Biochemist: The target is an HMA domain-containing protein from Candidatus Collierbacteria: MKINNLSFLINDMHCKSCIKIIEATLSEIPGVKITDSDFKKKTVSITYNIDTTTPEILINTIKEIGYKAEIV

The starting binder is a nanobody: QVQLQESGGGLVQPGGSLRLSCAASGSIGPLLLMGWYRQDPGKGRELVALIHSDGGARYAGSVKGRFTISRDNAKNTVYLEMSSLKPEDTAVYYCNAFEDRGDLLAERFWGQGTQVTVSS

In silico complex, binder last:
């Protein structure tokens, strides 16, 4: 099983509750674990299982709840 | 447990208008993000519009300028005013909401859907 780290910059989150929504949505994906989030920096960091998901799927999932994510 | 009840769907001619409503009941915490998604048969569910509790709204590009989302926080109700409807807007429309759970992850809920059909 191979685990990678990934950090997202999500500049269009405008409130602290945005982080809760993004974390909840990402946590629904098998093999994804939230490791850190920072509203001031507009970042959310995760680990993911490369056998169950990809960075593209993760970006699209965030897009489907109305946010733009960039990998940093 | 949050339950979402959609209403206002139906059959309308191209260029027509509809107003969808979705009332939430059973919430313990505040509702954060509320919104509308739609789904064609055989396709995935796509975002239509979202509105935050502070009134910040976002729209899919395909509906921008034609649809307006609004919410009444006192009634836990979200609305979608649809105008200039096109056959491409035909879909089942689903209400979606996130309940704030304090220190826990927010929880997502879905309605059962309401059919919108745009046809002459």
């Amino acid at each position: 099983m191979k685990i990678n780290n990934l950090s997202f910059l999500i500049n269009d989150m405008h409130c602290k509750s945005c982080i809760k929504i993004i974390e909840a949505t990402l946590s629904e994906i098998p093999g994804v674990k939230i490791t850190d989030s920072d509203f001031k920096k507009k970042t959310v960091s995760i680990t993911y299982n490369i056998d169950t998901t990809t960075p593209e799927i993760l970006i699209n999932t965030i897009k489907e709840i109305g946010y733009k994510a960039e990998i940093v | 447990q949050v339950q979402l009840q959609e209403s206002g769907g139906g059959l309308v001619q191209p260029g027509g208008s509809l107003r969808l409503s979705c009332a939430a009941s059973g919430s313990i915490g505040p509702l954060l993000l509320m919104g509308w998604y739609r789904q064609d048969p055989g396709k995935g569910r796509e975002l239509v519009a979202l509105i935050h509790s502070d009134g910040g709204a976002r729209y899919a590009g395909s509906v921008k300028g034609r649809f307006t989302i609004s919410r009444d926080n006192a009634k836990n109700t979200v609305y979608l005013e649809m105008s200039s409807l096109k056959p491409e807007d035909t879909a089942v429309y689903y209400c979606n909401a996130f309940e704030d759970r304090g220190d826990l992850l927010a929880e997502r809920f879905w309605g059962q859907g309401t059919q919108v059909t745009v046809s002459s």

How does it sit?

Structural biologist: Every structure and binding outcome here is computed, not measured. Numbering runs sequentially along each chain. The binder's CDR1 and CDR3 cover the target helix bearing K20, I21 and A24, with salt bridges from binder D100 and R108 to target K20 and E28. CDR2 meets the target's D12, H14 and I65, while framework Y37 hydrogen-bonds to the target's E64 backbone.

Biochemist: In CDR2, R58 forms a salt bridge with target D12 and hydrogen-bonds to the D12 and G66 backbones. Briefly, R58K and binding?

Structural biologist: Predicted to improve, so this mutant becomes the current lead. Lysine keeps the salt bridge and the G66 bond, while binder L32 and F98 gain packing on the target helix. The slimmer cation may let the nanobody settle better.

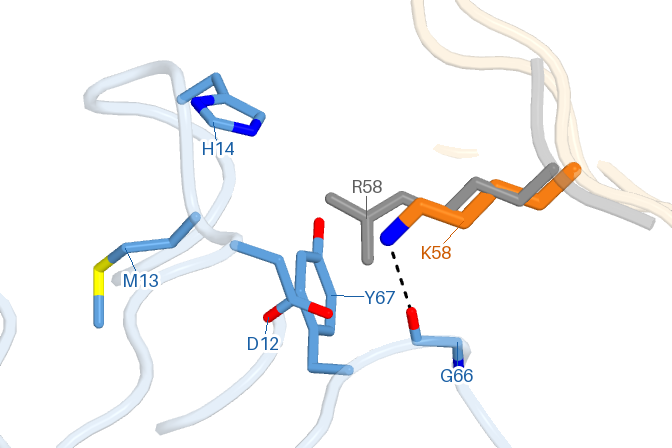
R58K near target D12 and G66, with the old side chain gray, the new one orange and target residues blue. Here and below, any dashes link polar atoms that lie close in one sampled model; only those that persist from model to model count as bonds in the text.

Biochemist: H52 now hydrogen-bonds to target Y67, and CDR3's A106 rests on target K20. Would H52T with A106R help or hurt?

Structural biologist: Hurt badly, by prediction, with no reliable pose. Threonine may fall short of Y67, or arginine may repel K20.

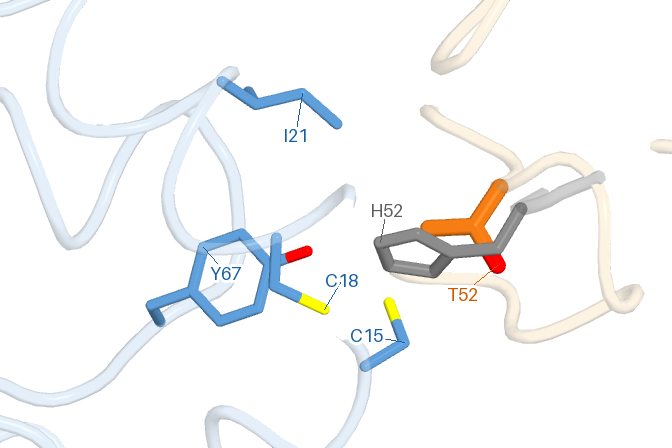
H52T near target C18 and Y67.

Biochemist: CDR1's L32 lies against target S17, K20 and I21. Would L32H strengthen the grip?

Structural biologist: No, the modelled grip is far weaker, and no convincing complex emerges. A polar ring probably suits this greasy patch poorly.

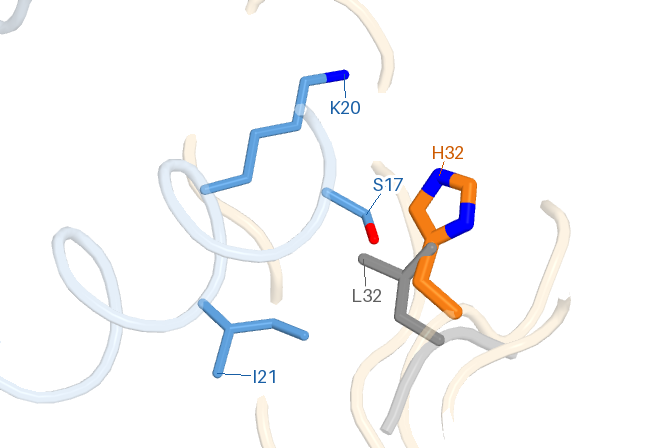
L32H beside target S17, K20 and I21.

Biochemist: What about K58N, replacing the lysine that holds target D12 and G66?

Structural biologist: It impairs predicted binding. Asparagine only grazes G66 and loses the salt bridge, suggesting that length and positive charge matter here.

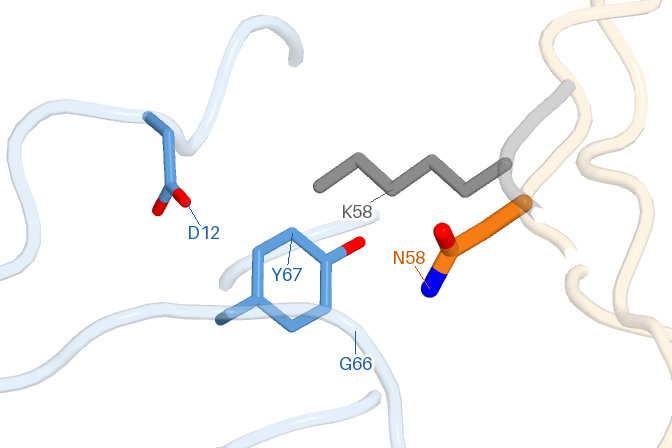
K58N near target D12 and G66.

Biochemist: Would H52Y with S53L help or hurt? H52 bonds to target Y67; S53 has no lasting contact.

Structural biologist: Help, in the prediction, and both carry forward. Tyrosine packs against target H14, I21 and Y67 and hydrogen-bonds to the I65 backbone. L53 makes no steady contact, so the larger ring is the likelier cause, though neither substitution appears alone.

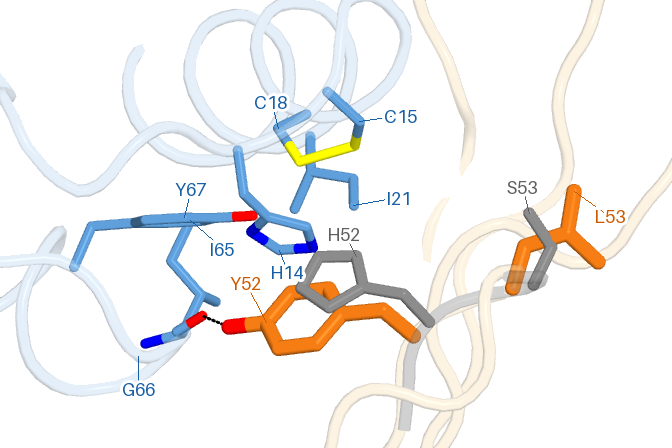
H52Y and S53L with target H14, I21, I65 and Y67.

Biochemist: Would L31F, G56V and A106P tighten the hold? Only A106 has a steady partner, target K20.

Structural biologist: Yes, computed binding strengthens, and all three join the current lead. V56 meets target H14, P106 spreads across K20, I21 and A24, and F31 stays uninvolved. Added nonpolar packing, perhaps with a stiffer CDR3, could explain it.

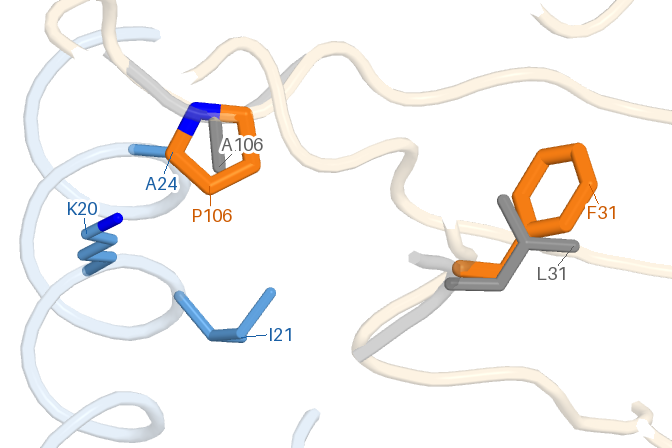
A106P and L31F, with target K20, I21 and A24.

Biochemist: D54 hydrogen-bonds to target H14, and CDR3's F98 covers target I21 and A24. Briefly, D54N plus F98A?

Structural biologist: Predicted binding is much poorer, without a trustworthy pose. Either the lost charge or the gap left by the ring could be responsible.

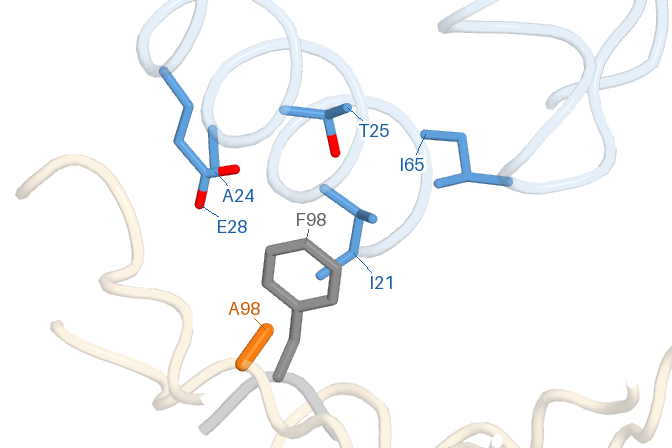
F98A facing target I21 and A24.

Biochemist: Would P106Y help or hurt, given that proline sits on target K20, I21 and A24?

Structural biologist: It is expected to hurt greatly. Tyrosine keeps K20 and A24 but loses I21, and binder L32, L33 and F98 each shed a contact. The ring may be too bulky for close approach.

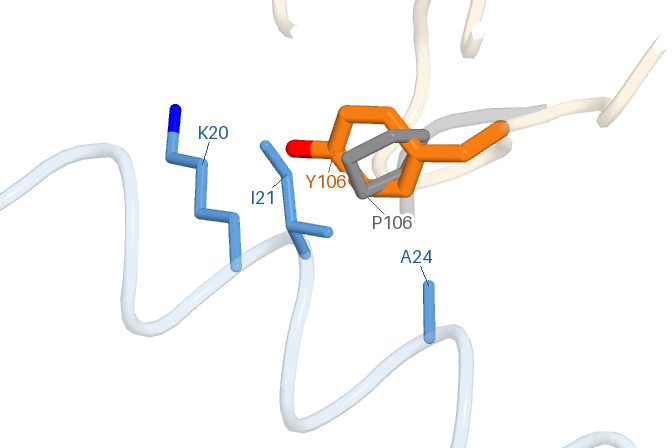
P106Y against target K20, I21 and A24.

Biochemist: Would D54S, L105Y and P106Y together strengthen the grip? D54 holds target H14, L105 touches E23 and A24, and P106 lies on the same helix.

Structural biologist: No, it is predicted to weaken sharply, leaving the placement uncertain. P106Y is damaging alone, so this says little about the others.

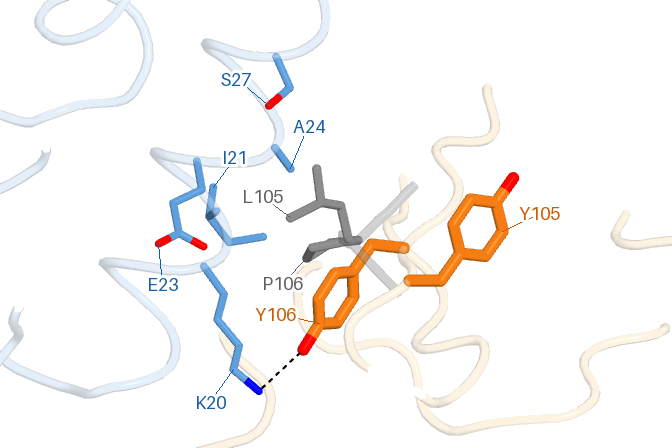
P106Y and L105Y near target K20, E23 and A24.

Biochemist: Briefly, L33Y, G102D and L105V? L33 touches target I21 and I65, G102's backbone bonds to K20, and L105 meets E23 and A24.

Structural biologist: Modelled binding declines. Y33 keeps only I21, while D102 and V105 have no stable partners. These losses plausibly add up.

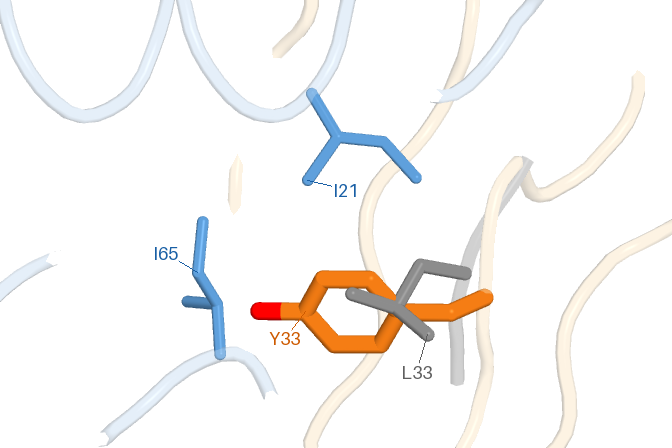
L33Y beside target I21 and I65.

Biochemist: Would L33N, D54Y and G102K help or hurt? The originals engage target I21 and I65, H14, and K20, respectively.

Structural biologist: Hurt severely, the prediction says, with no dependable arrangement. Polarity against the isoleucines, bulk beside H14 and a cation near K20 are all suspects.

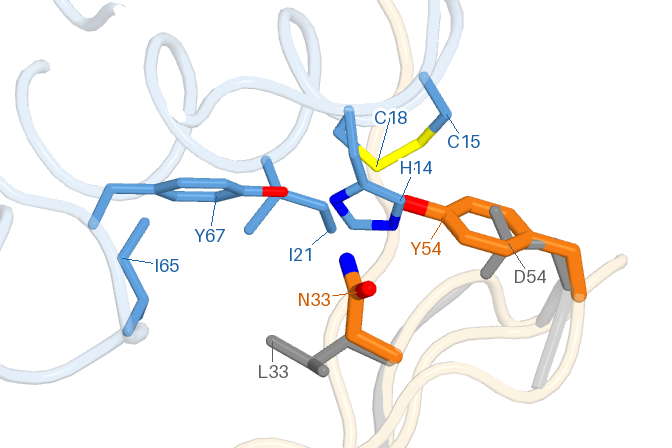
D54Y and L33N, laid onto the earlier design's pose, near target H14, I21 and I65.

Biochemist: Y52 contacts target H14, C18, I65 and Y67, and D54 bonds to H14. Would Y52A with D54Q grip harder?

Structural biologist: No, the computed hold is far weaker. A52 loses steady contact, Q54 merely brushes target S17, and binder V56 leaves H14. CDR2 appears to lose its anchorage.

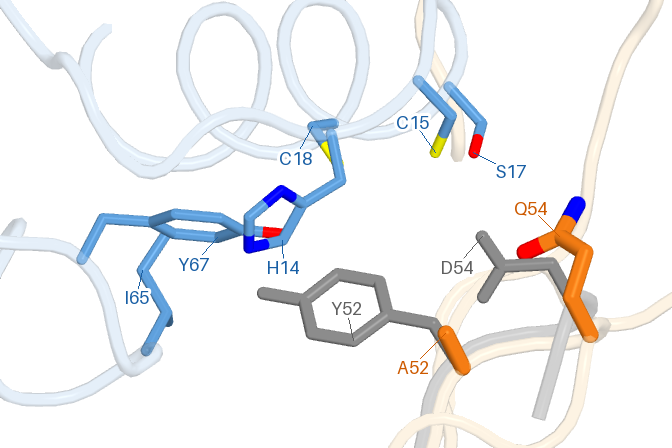
Y52A and D54Q near target H14, S17 and Y67.

Biochemist: Briefly, F98H and L105T? F98 covers target I21 and A24; L105 covers E23 and A24.

Structural biologist: A large predicted loss. H98 retains only I21, and T105 only A24. More polar side chains probably cover this helix face less well.

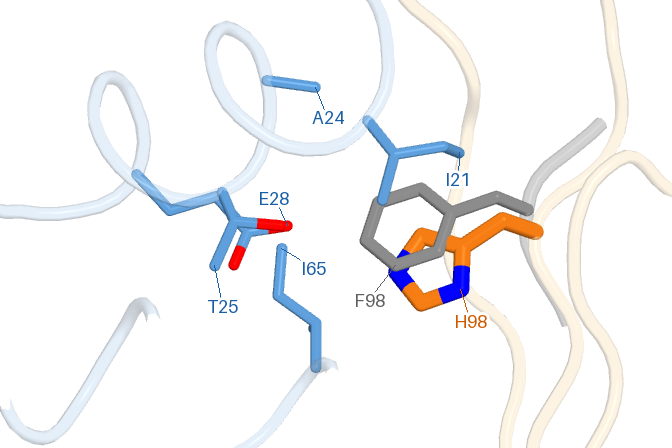
F98H facing target I21 and A24.

Biochemist: Would L50V, Y52F and K58L help or hurt? L50 packs against target I65, Y52 bonds to I65 and Y67, and K58 holds D12 and G66.

Structural biologist: They hurt considerably in the model. V50 scarcely reaches I65. F52 and L58 still pack, but the hydrogen bonds and salt bridge vanish, suggesting that packing alone is insufficient here.

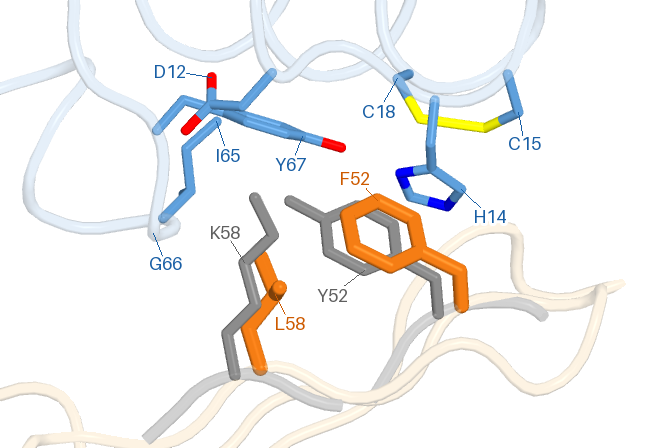
Y52F and K58L near target D12, I65 and Y67.

Biochemist: Would F98V alone, replacing the ring on target I21 and A24, strengthen the grip?

Structural biologist: No, it weakens the predicted grip. Valine makes no lasting contact and is probably too short.

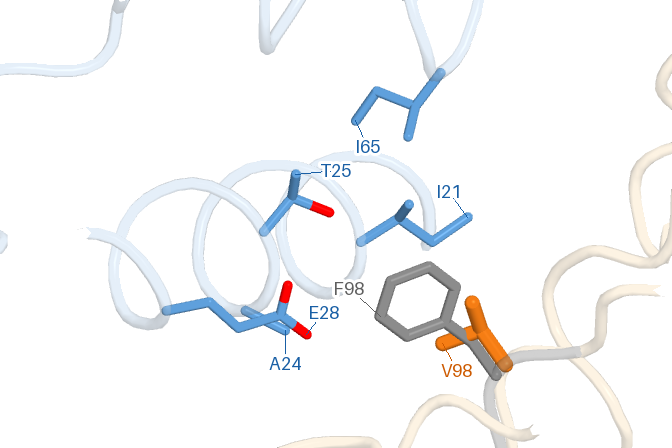
F98V opposite target I21 and A24.

Biochemist: Briefly, A57L, F98L and L104R? Of these, only F98 steadily touches the target, at I21 and A24.

Structural biologist: Predicted binding improves, and this mutant becomes the current lead. L98 still reaches I21, while L57 and R104 find no steady partners. Binder D54 gains target C15 and binder R108 bonds to target T25, but L105 loses its packing. The contacts don't clearly explain the gain.

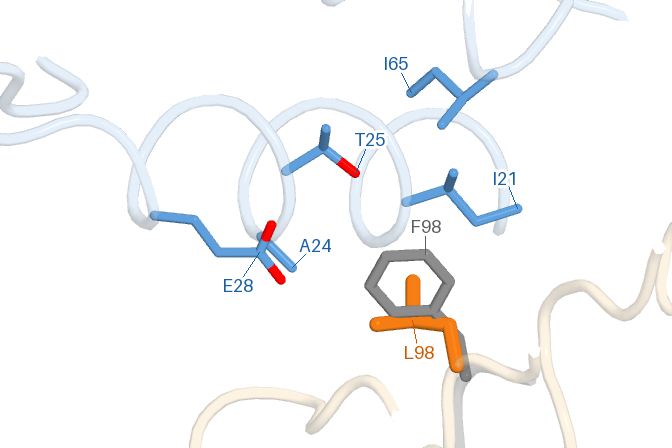
F98L opposite target I21 and A24.

Biochemist: Would Y52H, R104L and P106A help or hurt? Y52 engages target H14, I21, I65 and Y67, P106 touches A24, and R104 is free.

Structural biologist: These reversions are predicted to hurt greatly. H52 keeps only Y67, A106 just skims the helix, and binder Y37 loses its bond to target E64. The smaller residues at 52 and 106 may both contribute.

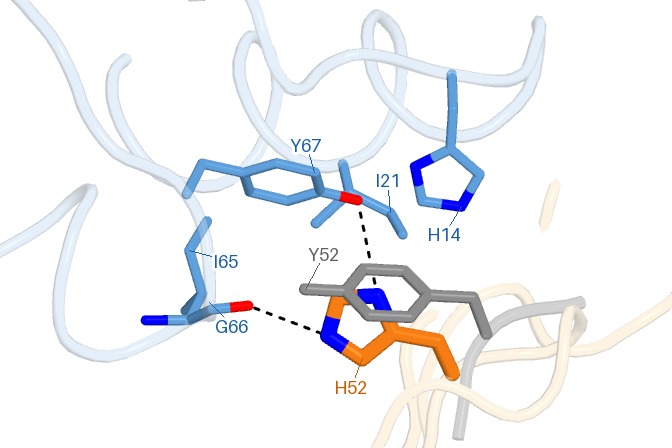
Y52H near target H14, I65 and Y67.

Biochemist: L32 and L98 touch target I21, and V56 touches H14. Would L32F, V56I and L98I strengthen the hold?

Structural biologist: No, expected binding falls steeply, with no credible pose. All remain hydrophobic, so shape probably matters, though the culprit is unclear.

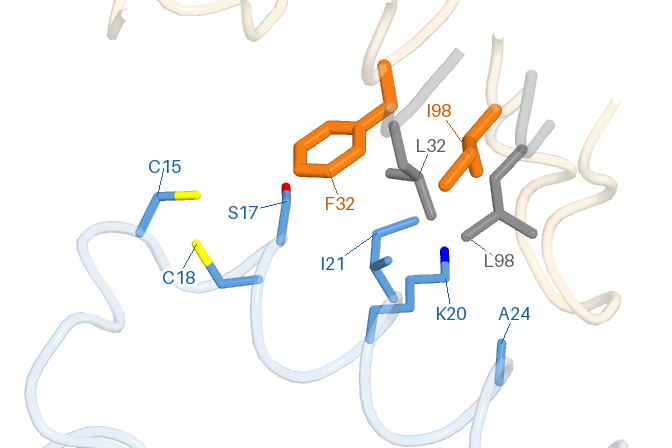
L32F and L98I around target K20 and I21.

Biochemist: Which design comes out best overall?

Structural biologist: The one carrying L31F, H52Y, S53L, G56V, A57L, R58K, F98L, L104R and A106P. Its interface is confidently modelled, and its predicted binding is far better than the start's: QVQLQESGGGLVQPGGSLRLSCAASGSIGPFLLMGWYRQDPGKGRELVALIYLDGVLKYAGSVKGRFTISRDNAKNTVYLEMSSLKPEDTAVYYCNALEDRGDRLPERFWGQGTQVTVSS

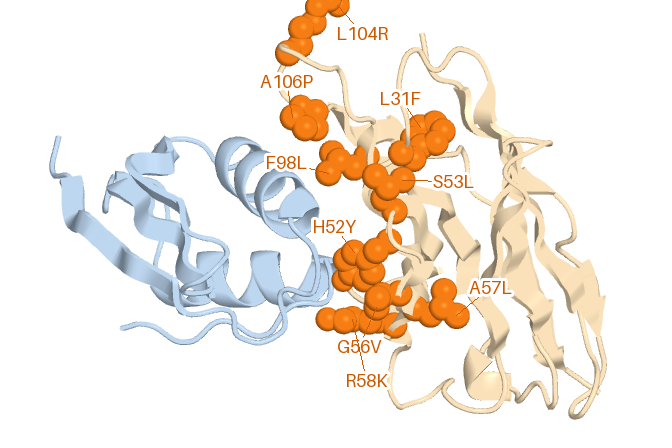
The final complex, with the target pale blue, the binder pale orange and side chains that differ from the start as orange spheres.

Biochemist: So what does this target want?

Structural biologist: The predictions favor well-fitted hydrophobic side chains around target I21, A24 and I65: leucines at binder 32, 33, 50 and 98, and compact proline at 106. Around target H14 and Y67, they favor tyrosine at 52, which both packs and hydrogen-bonds, with D54 and V56 alongside. Binder Y37 holds the target's E64 backbone, and binder K58, D100 and R108 pair with target D12, K20 and E28.

The clearest things to avoid, from single substitutions, are histidine at 32, asparagine at 58, valine at 98 and tyrosine at 106. Shrinking Y52 or replacing D54 also looks unfavorable, although that evidence comes only from combined substitutions.